# A nanobody against a DjlA N-terminal domain protein

The target is a co-chaperone DjlA N-terminal domain-containing protein from Alphaproteobacteria. The site spans a segment near its N-terminus, two helical stretches and the acidic loop between them. Every structure and binding effect described here is computed, and none is measured.

Target sequence: MPDRTTLSPEDALVAIMVAVSVSDEAIQTSELVKIHGLVNNLPVFADYDADHLKTMATLVFDLFEEEDGLDALFGLVEQALPDRLYETAYALACDVAAADGRLDQIELRFLMELRYALDIDRLAAAAIERGARARHMTL

Starting nanobody (VHH): DVQLVESGGGLVQPGGSLRLSCAASESIFRRRAMAWYRQGPGEQRELVAVITRGETAAYADSVKGRFTISRDNAKNMVYLLMSNLRPEDTAVYYCNRVPGGPWGQGTQVTVSS

The predicted pose of the binder on its target:
Amino acid sequence: MPDRTTLSPEDALVAIMVAVSVSDEAIQTSELVKIHGLVNNLPVFADYDADHLKTMATLVFDLFEEEDGLDALFGLVEQALPDRLYETAYALACDVAAADGRLDQIELRFLMELRYALDIDRLAAAAIERGARARHMTL
Amino acid sequence: DVQLVESGGGLVQPGGSLRLSCAASESIFRRRAMAWYRQGPGEQRELVAVITRGETAAYADSVKGRFTISRDNAKNMVYLLMSNLRPEDTAVYYCNRVPGGPWGQGTQVTVSS
């Protein structure tokens, strides 16, 4: 059944991108456009089914309305995402967070929690954050 | 008080099916995502499937297309329909919230020819 969702590495990356975008109960339009752009254009998503994006977004929204939702999300991600893609996940989260040129406190807290959950070296995380900021500067 | 009771396990031939059931206390079940985990001999416990209160489900890649998780919010029940079972599905199966703990006794599923 093509509508059954699996927790592939690609799904974990999408879930993280959606999760960083959730501010209260909505994804900003600029962040949604960025997520679609990344999914349509990066090699890690070459075989990714766009219907999975909708299902993963629904999953993340449902989890964040539940008790312990952030811990549940990280538990699912740790099951699906190999260590070699942890910095990729962080970079994608930073790109989505930077998409509208503003970074609210909820997104900052999520990025900090993600860095801890994936055990990303602080220097590596800082470099990734700076790269995301540089790519999203406007004239 | 018993908080989680898993049942429905057994011995089955490869290609067979089983339906696992989990009765959970309201304090564990209500307002939470529920999941099935499994632990094979000498292995760490791994998440198999998750279902949110809103009934959105997701599955580990290893059980893709073969297992179906469901829940009955009125009865505080979680189910796992397992089909096309393989020897590597042999494990003790546990239900819990996500993240899990404390754990019940689980229910043994053995897939053997």

Residues are numbered sequentially along each chain, with no antibody numbering scheme. At the start, the binder's CDR1 meets the target's acidic loop, E66 to D68. CDR2 lies along the target's helix around L59 and D62 and reaches its T5 and L7, while CDR3 touches the target's D71 and A72. All substitutions are in the binder, and each round is compared with the current lead, initially the starting design.

## The CDR loops and the acidic patch

Round 1 tries A58G+V98D. The binder's A58, in CDR2, rests against the target's L7, and V98, in CDR3, against the target's A72. The pair is predicted to impair binding, and the variant has no reliable pose. Both substitutions remove nonpolar surface, so either could be responsible.

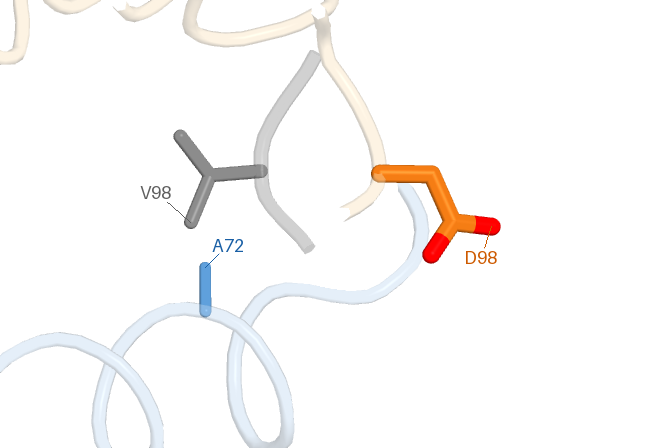
V98D near the target's A72, laid onto the earlier design's pose, with the old side chain gray, the new one orange and target residues blue. These views use one predicted model apiece and draw its polar contacts as dashes; the description keeps to bonds found in a majority of the models.

Round 2 makes R32H in CDR1, where the arginine forms salt bridges with the target's E67 and D68. Predicted affinity is about level, and the lead stays. Histidine only grazes the acidic loop, but the binder's R31 picks up a salt bridge to E67, which may compensate.

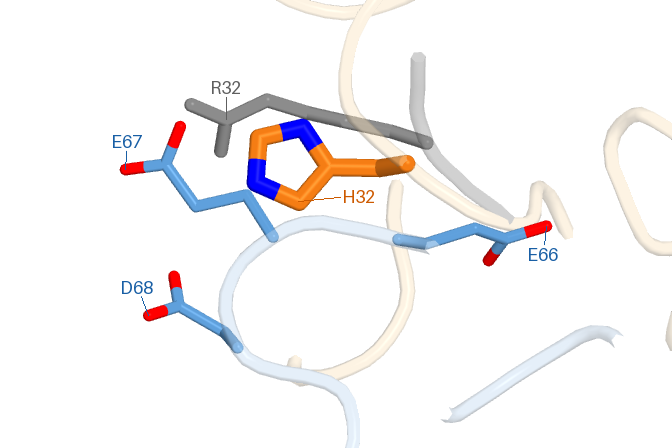
R32H beside the target's E66, E67 and D68.

Round 3, R32N+P99G, replaces the same arginine along with a CDR3 proline that lies against the target's D71. The variant comes out behind in the prediction, with no dependable placement. Since histidine is tolerated at 32, the lost charge may not be the whole explanation; glycine could also loosen CDR3.

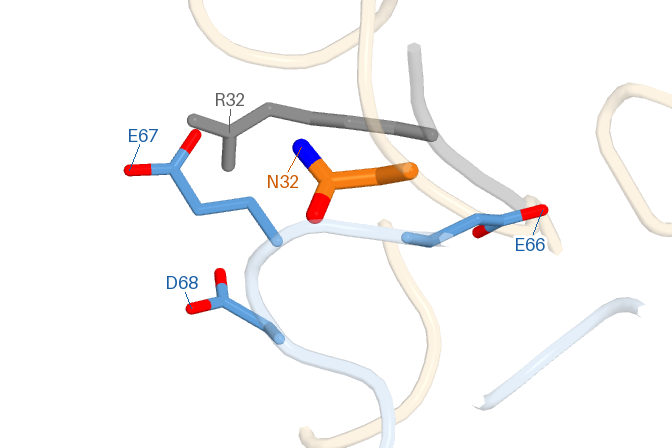
R32N with the target's E66, E67 and D68.

## CDR2 along the target's helix

Round 4 tests T52K. This CDR2 threonine hydrogen-bonds to the target's D62 and nestles against D62 and L63. The predicted effect is negative, and the pose is uncertain. Lysine might seem a natural partner for aspartate, but it is probably too long for a spot so close to the helix.

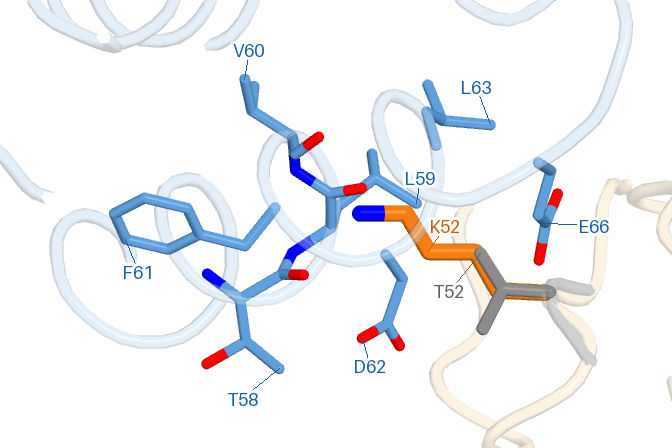
T52K laid onto the earlier design's pose, near the target's L59, D62, L63 and E66.

Round 5 swaps that threonine, with its D62 and L63 contacts, for arginine: T52R. Predicted affinity falls, again without a trustworthy pose. Taken together, the two rounds suggest that a compact side chain matters more here than a complementary charge.

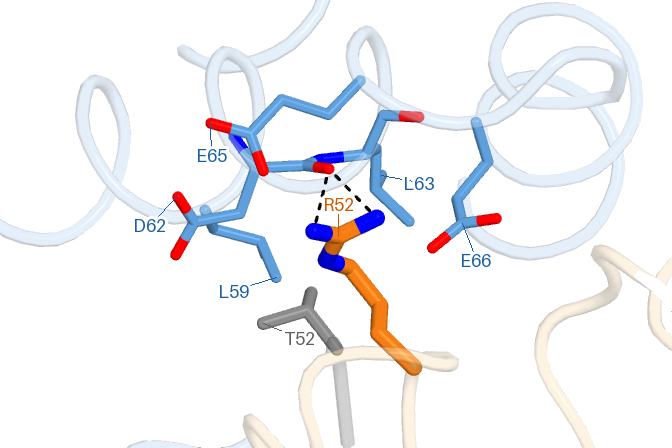
T52R among the target's L59, D62, L63, E65 and E66.

Round 6 combines A58H+V98G, at the binder positions touching the target's L7 and A72. This is predicted to impair binding, and no convincing pose emerges. Histidine may be too bulky or polar beside L7, or glycine may give up a useful contact; the pair cannot separate these possibilities.

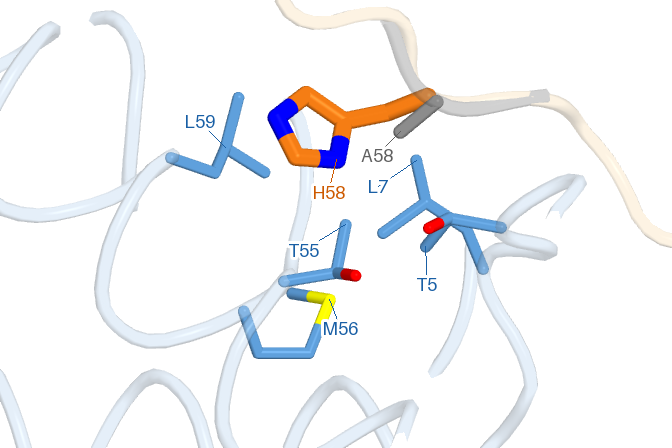
A58H laid onto the earlier design's pose, near the target's L7, M56 and L59.

Round 7 changes only the alanine next to the target's L7, with A58V. The predicted effect is positive, and this becomes the current lead. Valine keeps L7 and also reaches the target's M56 and L59, although the binder's T52 loses touch with L63. The extra methyl groups likely fill a hydrophobic patch that alanine only partly covers.

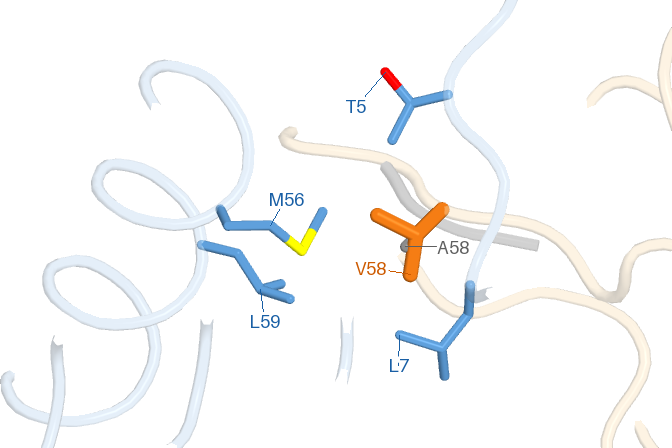
A58V with the target's T5, L7, M56 and L59.

Round 8 makes R53N in CDR2. The arginine lies against the target's E66 and hydrogen-bonds to it through its own backbone. Predicted affinity rises, and N53 is carried forward. Asparagine keeps both interactions, so the positive charge appears dispensable. Elsewhere, the binder's T52 regains L63 and its framework T68 hydrogen-bonds to the target's R4, while R32 trades its E67 salt bridge for simple contact. These mixed changes do not clearly explain the gain.

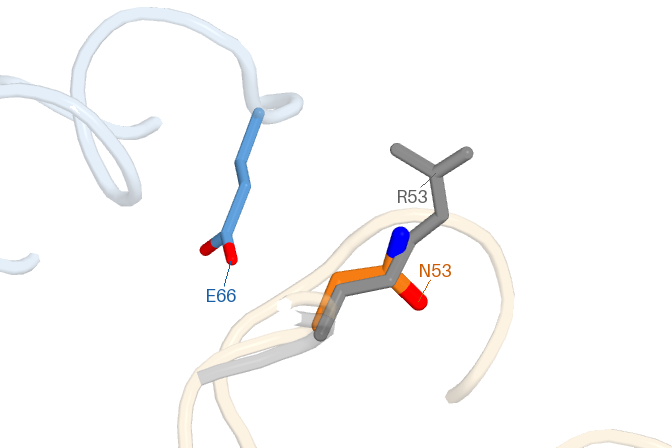
R53N next to the target's E66.

Round 9 pairs G54R+G100P. G54, in CDR2, only brushes the target's D62 and E66, and G100, in CDR3, has no lasting target contact. The pair comes out ahead in the prediction, and both join the lead. R54 lies against D62, bringing positive charge to an acidic surface, while P100 still makes no steady contact but may stiffen its loop. The binder's T56 gains the target's T58 and P99 gains A72, as the T52 contact with L63 and the T68 bond to R4 disappear. Neither substitution can take sole credit.

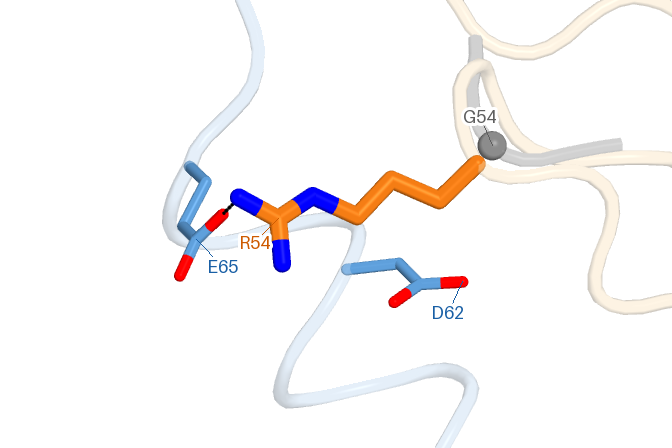
G54R beside the target's D62 and E65.

## The leucine patch and the charged surface

Round 10 tries V58N, at a binder valine that in the current lead leans on the target's L59. Predicted affinity falls sharply. Asparagine touches the target's L7 instead. It is close to valine in size, so the likely problem is a polar amide among leucines, which offer it no side-chain hydrogen bonds.

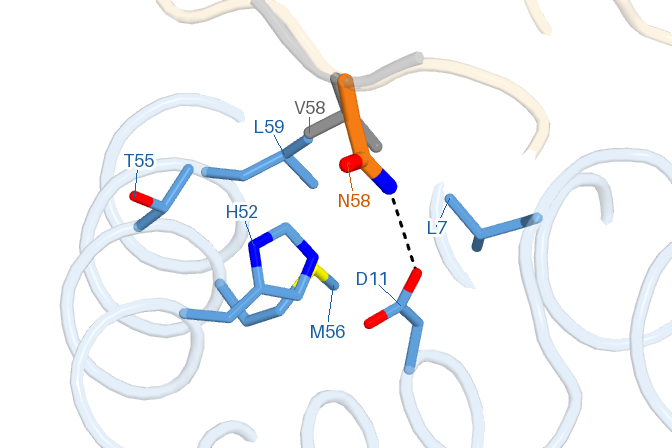
V58N near the target's L7, T55, M56 and L59.

Round 11 is R32D+R54Q. The binder's R32 forms a salt bridge with the target's D68, and R54 rests on D62. The predicted effect is strongly negative. Q54 keeps the D62 contact and adds a hydrogen bond to the target's E65, but D32 sits close to the like-charged D68, and the binder's R31 loses its backbone bond to E67. Repulsion is a plausible cause, though the loss of R54 may contribute.

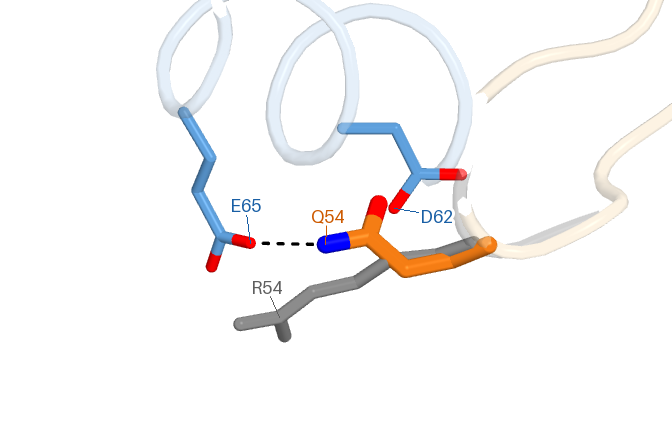
R54Q with the target's D62 and E65.

Round 12 introduces Y59D+P99D. The binder's Y59, in CDR2, only skims the target's T6 in this model of the lead, and P99 lies against D71 and A72. The variant comes out behind in the prediction. D59 makes backbone hydrogen bonds with the target's T5 and L7 and another bond to T6. D99, however, loses A72 and puts negative charge beside D71, which may outweigh those bonds, although it is not tested alone.

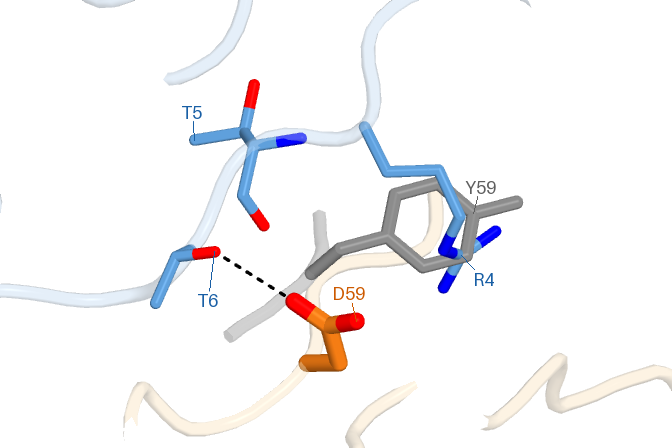
Y59D alongside the target's R4, T5 and T6.

Round 13 makes R32D+A33K in CDR1, where R32 pairs with the target's D68 and the backbone of A33 hydrogen-bonds to E66. These are predicted to impair binding severely, and the complex cannot be modelled reliably. Aspartate could again repel the acidic loop, and lysine may crowd a close backbone approach.

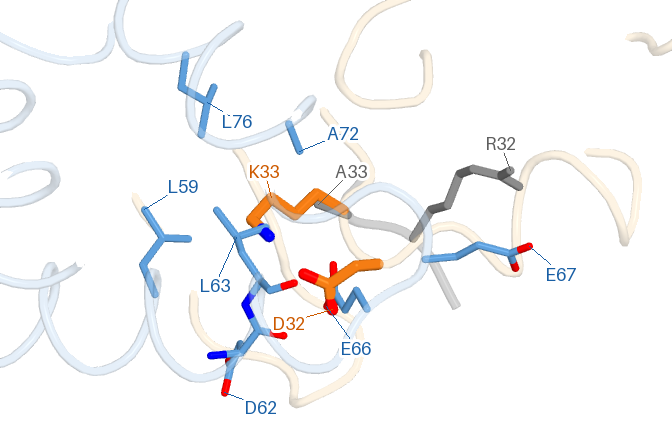
A33K+R32D laid onto the earlier design's pose, near the target's D62, L63, E66 and E67.

## From the L76 helix to the N-terminal segment

Round 14 tests V50A, at a CDR2 valine now in only marginal contact with the target's L76. Predicted affinity rises, and A50 enters the lead. Alanine is just as marginal against L76, but the binder's framework L47 gains a backbone hydrogen bond to the target's Q79, and T52 recovers L63. The smaller side chain may let neighboring residues settle closer.

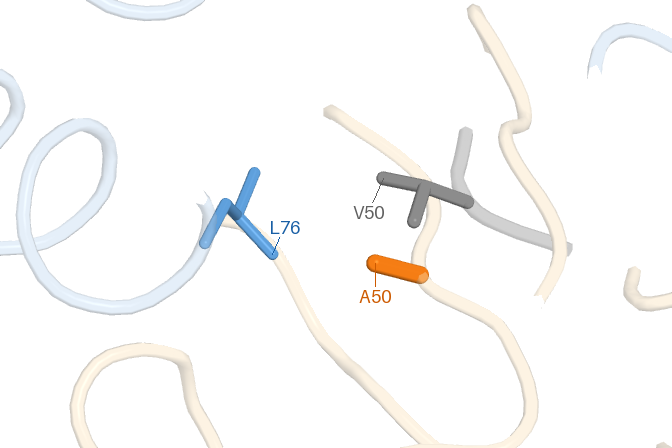
V50A near the target's L76.

Round 15 makes T56Y. The binder's T56, in CDR2, sits against the target's T58 and L59 and hydrogen-bonds to D62. The variant comes out far behind in the prediction. Tyrosine keeps T58 and L59, touches the target's T55, and hydrogen-bonds to T5 and the T55 backbone. Yet the D62 bond is gone, the binder's V58 loses L7, and its K64 loses T6. The large ring seems to win its contacts at its neighbors' expense.

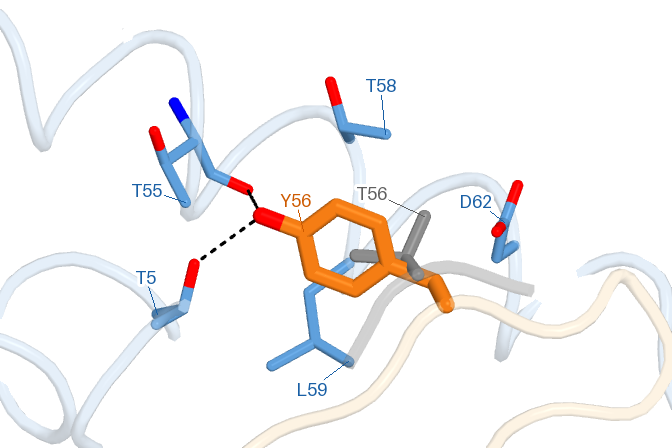
T56Y among the target's T5, T55, T58, L59 and D62.

Round 16 tries Y59V. The binder's tyrosine now rests on the target's R4 and makes backbone hydrogen bonds with T5 and L7. Predicted binding is essentially unchanged, so Y59 stays. Valine keeps those bonds and touches T6 instead of R4, while the binder's L47 gains L76. Aspartate makes the same backbone bonds in round 12, suggesting that this position works mainly through its main chain.

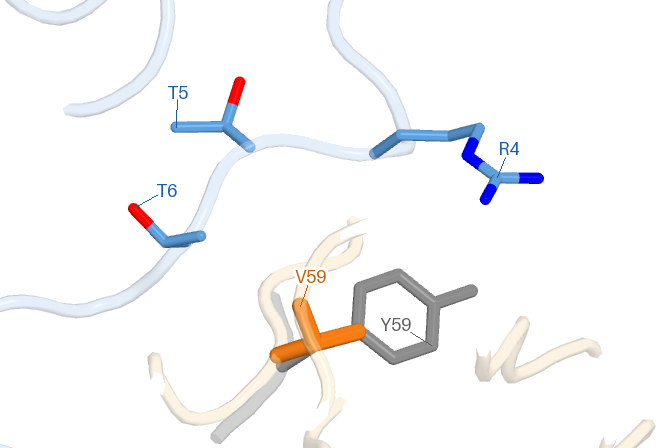
Y59V alongside the target's R4, T5 and T6.

Round 17 combines A50V+P99L. The binder's A50 lightly touches the target's L76, and P99 lies against D71 and A72. The predicted effect is negative. The pose shifts, with V50 grazing T6 and L76, and L99 keeping only D71. The binder's L47, T52 and V58 lose their links to Q79, L63 and L7, respectively. Restoring valine plausibly undoes the gain of round 14, though leucine may share the responsibility.

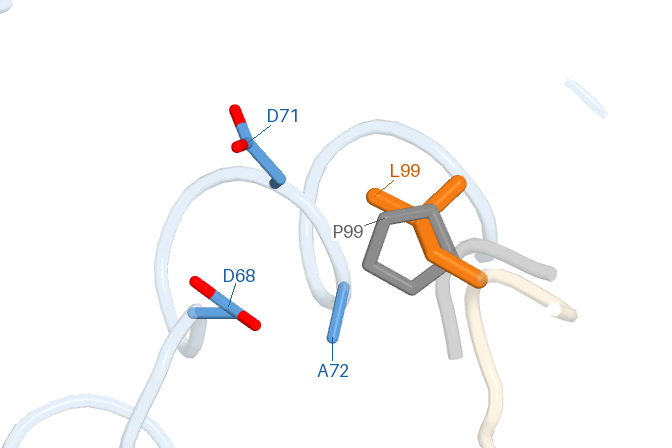
P99L near the target's D68, D71 and A72.

## What this target wants

The best design is the lead from round 14, carrying V50A+R53N+G54R+A58V+G100P. It comes out far ahead of the start in the prediction, with a confidently modelled interface in which R54 forms a salt bridge to the target's D62.

Final sequence: DVQLVESGGGLVQPGGSLRLSCAASESIFRRRAMAWYRQGPGEQRELVAAITNRETAVYADSVKGRFTISRDNAKNMVYLLMSNLRPEDTAVYYCNRVPPGPWGQGTQVTVSS

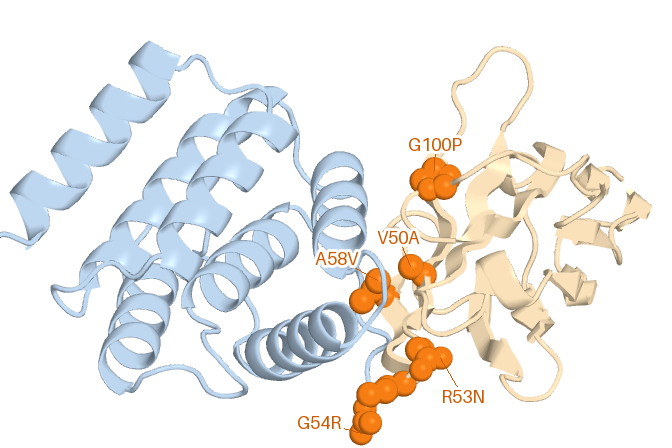
The final complex, with the target pale blue, the binder pale orange and side chains that differ from the start as orange spheres.

The predictions favor a close-fitting CDR2: threonines at binder positions 52 and 56 to hydrogen-bond with the target's D62, a compact hydrophobic valine at 58 beside its leucines, and a small alanine at 50. Asparagine is preferred to arginine at 53. Arginine at 54 suits the acidic surface, though its support comes only together with P100.

Backbone hydrogen bonds from binder positions 31, 33, 47, 53 and 59 carry much of the remaining interface, and 59 accepts valine as well as tyrosine. Arginine or histidine serves at 32. In CDR3, the predictions favor keeping V98 and P99 against the target's A72, although both are changed only in pairs.

They disfavor long basic side chains at binder position 52, a bulky ring at 56 and a polar amide at 58. With the caution that paired substitutions require, they also argue against aspartate at 32 or 99, where it faces the target's own negative charges.